Interviewer: The target is a PilZ domain-containing protein, possibly just one domain of it. Its sequence is: MIVEHFSNGDLNLHVCNISAHGFMVDDAHSLSRGDRVIIRLPVVGRIEAYVIWTRDERAGFQFERIIRLDDFVAIIDTLQPNPRLRRNR

The starting binder is an antibody Fv: VH: QITLKESGPTLVKPTQTLTLTCTVSGFLLLIADIHWIRQPPGKALEWLGVIHVLSDTDYNAAFMSRLTITKDNSKNQVVLTMNNMDPVDTATYYCARSLGFEPQGDYWGQGTLVTVSS VL: DIQMTQSPSSLSASVGDRVTITCKASQDIDKWLAWYQQKPGKAPKLLIYDASTLHTGVPDRFSGSGYGTDFTFTISSLQPEDIATYFCQQLKSKTRTFGQGTKLEIK

Predicted complex (target, then binder):
Amino acid sequence: MIVEHFSNGDLNLHVCNISAHGFMVDDAHSLSRGDRVIIRLPVVGRIEAYVIWTRDERAGFQFERIIRLDDFVAIIDTLQPNPRLRRNR
Amino acid sequence: QITLKESGPTLVKPTQTLTLTCTVSGFLLLIADIHWIRQPPGKALEWLGVIHVLSDTDYNAAFMSRLTITKDNSKNQVVLTMNNMDPVDTATYYCARSLGFEPQGDYWGQGTLVTVSS
Amino acid sequence: DIQMTQSPSSLSASVGDRVTITCKASQDIDKWLAWYQQKPGKAPKLLIYDASTLHTGVPDRFSGSGYGTDFTFTISSLQPEDIATYFCQQLKSKTRTFGQGTKLEIK
């Protein structure tokens, strides 16, 4: 996914996990704790997050707000294959 | 009430493939990570792997060549497949849940015995 | 992989005793450690995460401390229902490794 770093420009990061509170990437380079980014998600659009930890090439981000459960469910459904669309092909 | 339940118990022969299904209830599978852990009789717990909310997986390096974890969110099921079983793989197998970036297992299934013998 | 070494491997104590179990990590794991209780024939139950945070519903006689490589689990006043095996788990690395366990018995 594309993540906009306020100082470093666009980064193409692999989001390996996500929750209503934040997300984790496993290919982070040159990120520091406290760095601020914008990620574009389905449903909620552009949301600000900041790095809360880094470990080797992994980094954890916290969203500026907790995503509502209904919106989070819709985000995850959008990011995964839709079984109904697959059957209709 | 949050529950996880492993299929089984299972008897497999050496070299065969193990397939275990974890069925969850009381929460939406699509918001949670599901881990597989095993415990050989009288021995320590061994973490096998996890399937994340977005279906990305991490595997224990010692097992990754023969492990596959998949899920079906609509069925609330997570499936462990482990190839080329050996008698040393005899253990109780557990599935466990974690939420958010808290990777600790907050709810565990009761476990299922997998026996590998001729 | 990060190795977790628990001490002691077993111990006996009397009801009301203070019990201490330690875990040492082979490398720095920050605070990313959990403690579990496992009774015979049962699945583990989470007691403590982030080294010192009690999981919901866990009695306050259980506590944890530590940072980096050295961690301590304490039962302030042992109760009969605390007979179990206790495991630590490091949660820093991709492969989440467990300690070998400490079996706790009542004298």

Where do they meet?

Designer: The site spans target strands around Asn17, Phe23 and Arg55, and a helical surface around Ile76. Antibody residues are marked HC for heavy chain or LC for light chain, numbered sequentially along each. Every structure and outcome here is computed, and none is measured.

Interviewer: What does HC Phe101→Tyr do?

Designer: This CDR-H3 phenylalanine rests against target Asn17, Ile18, Gly22, Phe23 and Met24. Tyrosine is predicted to be deleterious, and the complex has no reliable pose. Burying the added hydroxyl against this largely nonpolar patch may be costly.

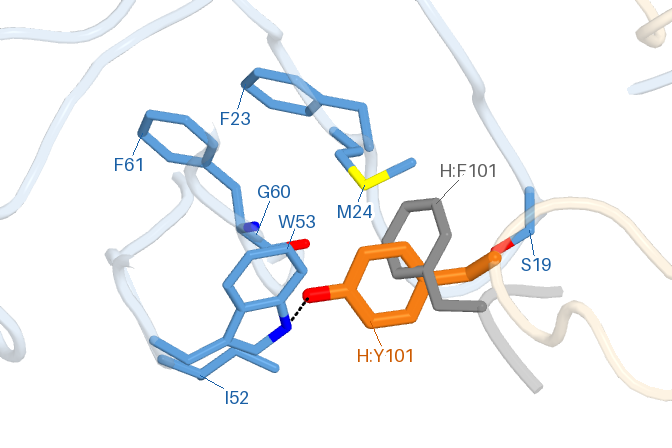
HC Phe101→Tyr, with the old side chain gray, the new one orange, and target residues including Phe23, Met24 and Trp53 blue. Dashes in these pictures mark polar contacts in a single prediction; some don't hold up in repeat predictions, and the text doesn't count them.

Interviewer: And HC Phe101→Glu?

Designer: It replaces the same ring on the same patch, and is expected to give a weaker binder. Its placement is uncertain, but a carboxylate would probably shed water here without finding a compensating charge.

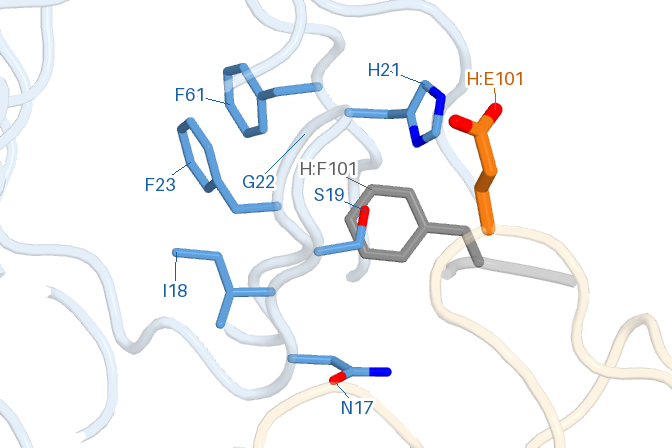
HC Phe101→Glu, laid onto the earlier pose beside target Asn17, Gly22 and Phe23.

Interviewer: What about HC Phe101→Leu?

Designer: Again the ring lying between target Asn17 and Met24 goes. This substitution is predicted to be beneficial, giving the best design so far. Leucine meets target Asn17, Ile18, Gly22 and Phe23, so a smaller, branched hydrocarbon may fit more comfortably while keeping the patch covered.

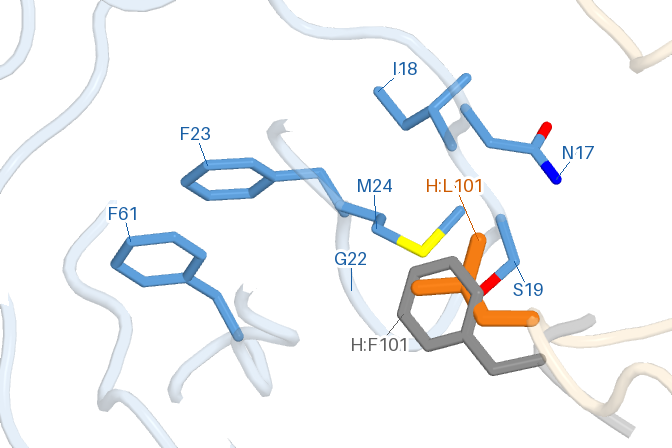
HC Phe101→Leu with target Asn17, Ile18, Gly22 and Phe23.

Interviewer: With that leucine in place, how does LC Lys92→Tyr fare?

Designer: The CDR-L3 lysine lies against target Arg55. This candidate is expected to be a stronger binder, and it is carried forward. Tyrosine contacts target Arg55 and Asp56, hydrogen-bonds to the backbone of Asp56, and uses its own backbone to bond with target Arg58. Both the added contacts and the removal of a positive charge near arginines could help.

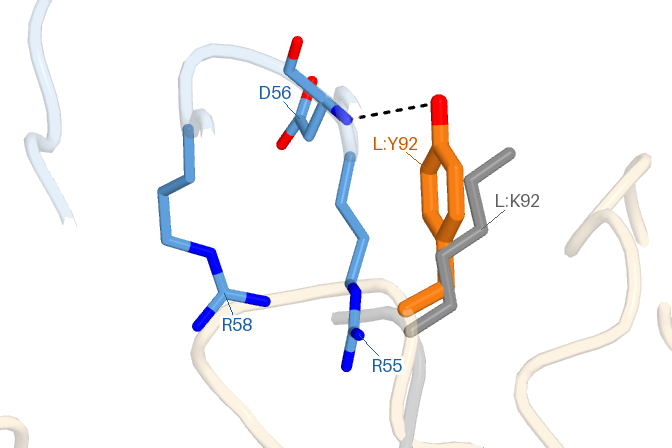
LC Lys92→Tyr beside target Arg55, Asp56 and Arg58.

Interviewer: What happens with HC Leu30→Val?

Designer: This CDR-H1 leucine touches Val73 and Ile76 on the target helix. Valine is predicted to be neutral, so leucine stays. The shorter side chain reaches the same residues, which may explain the tolerance, and HC Leu54 picks up target Val15.

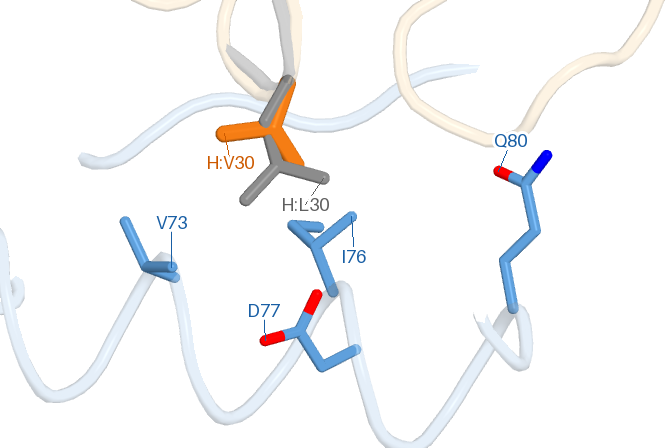
HC Leu30→Val near target Val73 and Ile76.

Interviewer: And HC Asp33→Glu, in the same loop?

Designer: The aspartate hydrogen-bonds to target Asn17. Lengthening it is predicted to be deleterious. Glutamate keeps the bond and also leans on Asn17, but HC Asp56 loses target Cys16, and HC Leu101 loses target Met24, which it touches in the best design so far. The extra methylene may nudge neighbouring loops out of position.

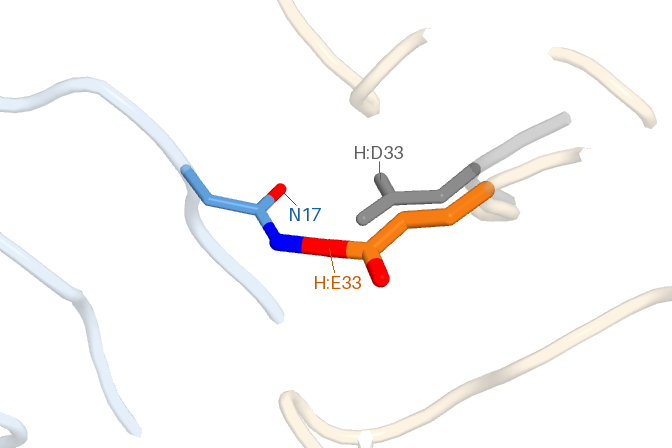
HC Asp33→Glu with target Asn17.

Interviewer: What about HC Asp33→Lys?

Designer: Starting from that same aspartate bond to target Asn17, this candidate is expected to be a much weaker binder. Lysine touches Asn17 without bonding, and HC His52 and the HC Val53 backbone lose their bonds to it too. New contacts, including a bond from the HC Gly100 backbone to Asn17, apparently cannot compensate. A long, positive side chain probably disrupts a closely fitted polar network.

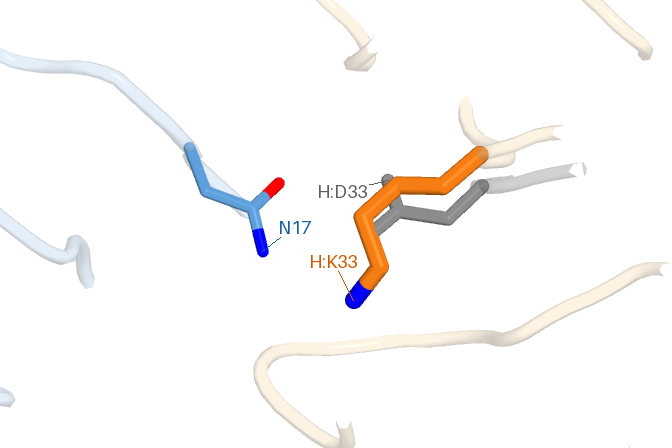
HC Asp33→Lys with target Asn17.

Interviewer: How does HC Leu30→Arg compare?

Designer: The leucine sits against target Val73 and Ile76. Arginine is predicted to be neutral and is not kept. It retains Val73 and forms a salt bridge with target Asp77 but gives up Ile76, perhaps an even trade.

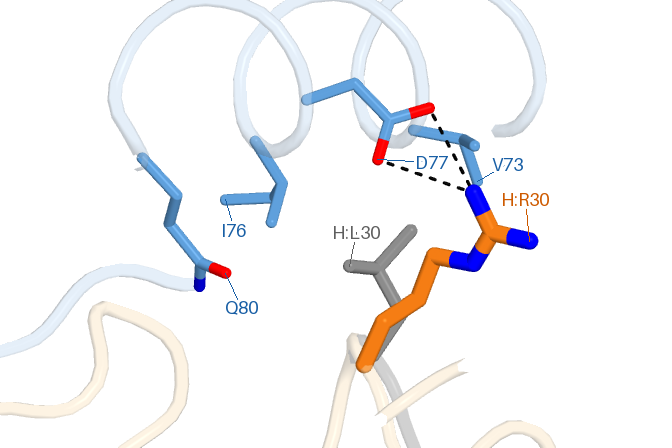
HC Leu30→Arg near target Val73, Ile76 and Asp77.

Interviewer: What does HC Val53→Tyr do?

Designer: This CDR-H2 valine contacts target Ile76 while its backbone bonds to target Asn17. Tyrosine is predicted to be strongly deleterious. No dependable arrangement of the complex emerges, so crowding between strand and helix by the large ring is only a plausible explanation.

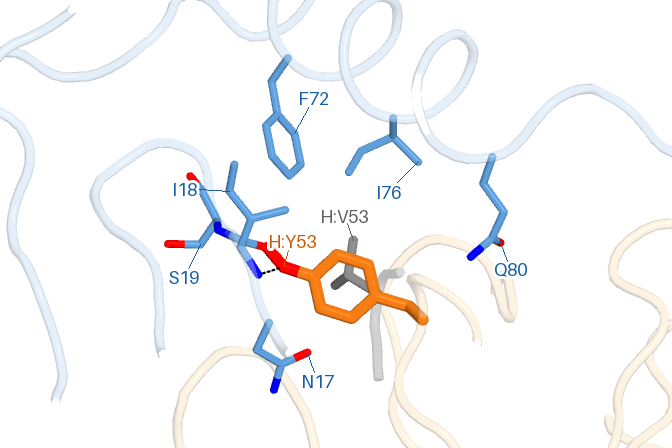
HC Val53→Tyr among target Asn17, Ile18, Phe72 and Ile76.

Interviewer: And HC Leu101→Gln?

Designer: In the best design so far, the leucine covers target Asn17 to Ser19 and Gly22 to Met24. A much weaker binder is expected with glutamine. The pose shifts: glutamine touches target Trp53 and Gly60 and hydrogen-bonds to Trp53 and the backbone of target Phe61, while HC Asp56 leaves target Cys16. Together with tyrosine and glutamate, this suggests that the original patch disfavors polar side chains.

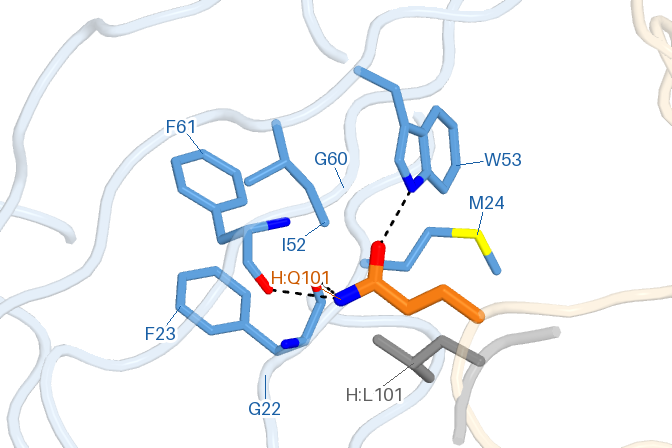
HC Leu101→Gln with target Trp53, Gly60 and Phe61.

Interviewer: What comes of LC Ser93→Asp?

Designer: This CDR-L3 serine bonds to target Arg58 through its backbone. The substitution is predicted to be neutral, and serine remains. Aspartate only grazes target Asp56 and Arg58, and HC Asp56 loses target Cys16. The new charge seems too loosely engaged to help.

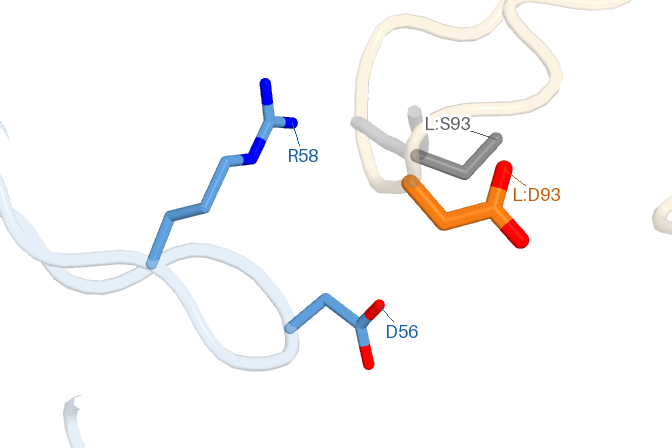
LC Ser93→Asp near target Asp56 and Arg58.

Interviewer: How about HC Tyr59→Arg?

Designer: The tyrosine, in CDR-H2, has no consistent contact with the target. Arginine is predicted to be neutral and is left out. It finds no lasting partner either, probably because this position lies outside the contact surface.

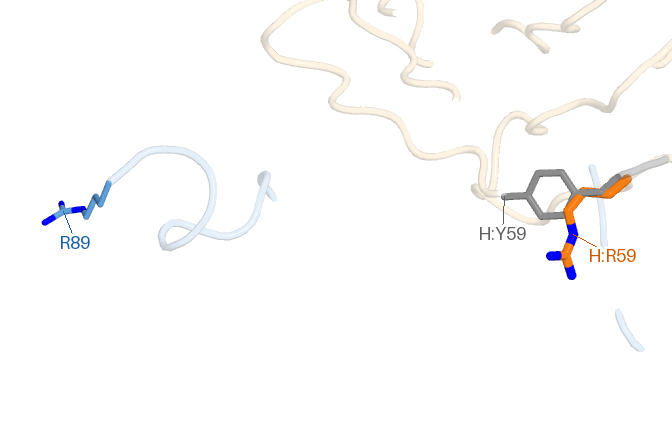
HC Tyr59→Arg with target Arg89.

Interviewer: And next door, HC Asp58→Asn?

Designer: That aspartate also lacks a stable target contact at this stage. The prediction is again neutral, so it stays. Asparagine is similarly unengaged. Elsewhere, HC Glu102 gains a salt bridge with target Arg55, the LC Leu91 backbone switches its bond from target Arg55 to Arg58, and HC Leu30 loses target Ile76. These changes may offset one another.

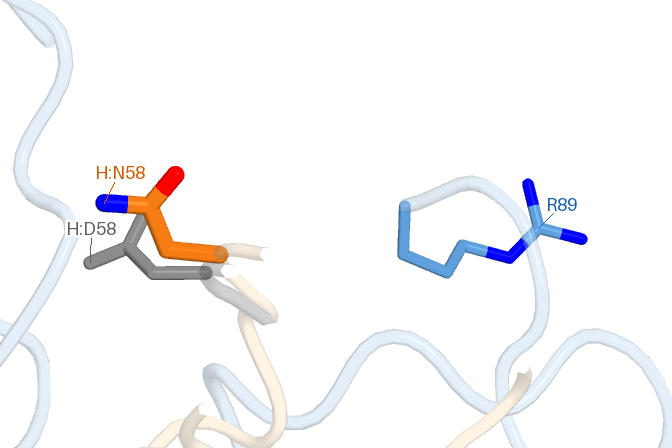
HC Asp58→Asn with target Arg89.

Interviewer: What does HC Leu54→Glu do?

Designer: This CDR-H2 leucine nestles against target Ile18 and Leu79. The candidate is expected to be a far weaker binder, and it cannot be placed with confidence. The likely cost is exchanging hydrophobic contact for a charge pressed against nonpolar side chains.

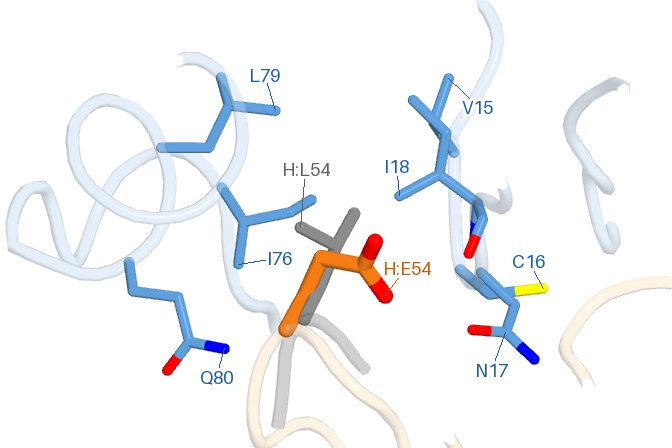
HC Leu54→Glu, laid onto the earlier pose beside target Val15, Ile18 and Leu79.

Interviewer: What about HC Leu30→Lys?

Designer: The leucine still contacts target Val73 and Ile76. Lysine is predicted to be beneficial and joins the best design so far. It forms a salt bridge with target Asp77, and the HC Leu54 backbone gains a bond to target Gln80. Arginine reaches Asp77 too without a benefit, so the bridge alone is not the explanation. The slimmer lysine may let the neighbouring loop settle better.

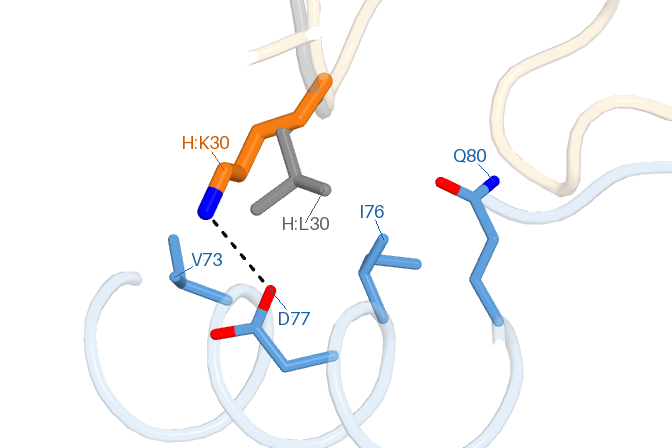
HC Leu30→Lys near target Ile76, Asp77 and Gln80.

Interviewer: How does LC Trp32→Gln fare?

Designer: This CDR-L1 tryptophan lies against target Trp53 and Arg55. The candidate is expected to be a stronger binder, and it is kept. Glutamine merely brushes Arg55, the LC Leu91 backbone loses its bond to that arginine, and LC Tyr92 lets go of target Asp56. Meanwhile, HC Lys30 gains target Ile76, and HC Leu54 gains target Val15 and Gln80. Local contacts do not explain the result, though removing the bulky ring may let the heavy chain sit closer.

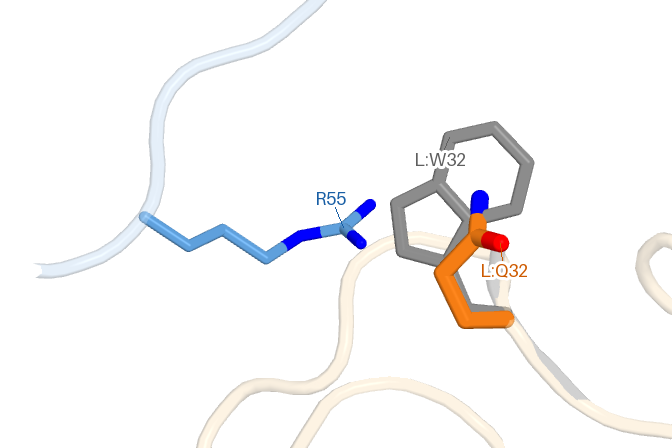
LC Trp32→Gln beside target Arg55, with the old binder laid onto the new pose.

Interviewer: Which design is best overall?

Designer: The one carrying HC Leu30→Lys/Phe101→Leu and LC Trp32→Gln/Lys92→Tyr. It is expected to be a much stronger binder than the start, and its interface is confidently modelled. Its sequence is: VH: QITLKESGPTLVKPTQTLTLTCTVSGFLLKIADIHWIRQPPGKALEWLGVIHVLSDTDYNAAFMSRLTITKDNSKNQVVLTMNNMDPVDTATYYCARSLGLEPQGDYWGQGTLVTVSS VL: DIQMTQSPSSLSASVGDRVTITCKASQDIDKQLAWYQQKPGKAPKLLIYDASTLHTGVPDRFSGSGYGTDFTFTISSLQPEDIATYFCQQLYSKTRTFGQGTKLEIK

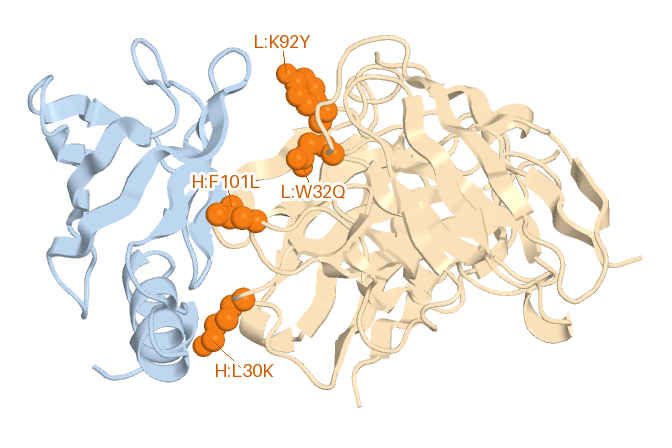
The whole final complex, with the target pale blue, the binder pale orange, and side chains that differ from the start as orange spheres.

Interviewer: So what does this target want from a binder?

Designer: The predictions favor an interface carried mostly by the heavy chain, with modestly sized hydrophobic side chains. HC Leu101 covers target Gly22 and Phe23, HC Val53 meets target Ile76, and HC Leu54 lies against target Val15, Ile18 and Leu79. Target Asn17 is held by hydrogen bonds from HC Asp33, HC His52 and the HC Val53 backbone. HC position 30 is more tolerant, with lysine preferred beside target Asp77. Near target Arg55, the predictions favor uncharged side chains: tyrosine over lysine at LC 92, and glutamine over the bulkier tryptophan at LC 32.

They show no gain from the substitutions at HC 58, HC 59 or LC 93. They argue against polar side chains at HC 101, a negative charge at HC 54, a large ring at HC 53, and lengthening or reversing the charge of HC Asp33.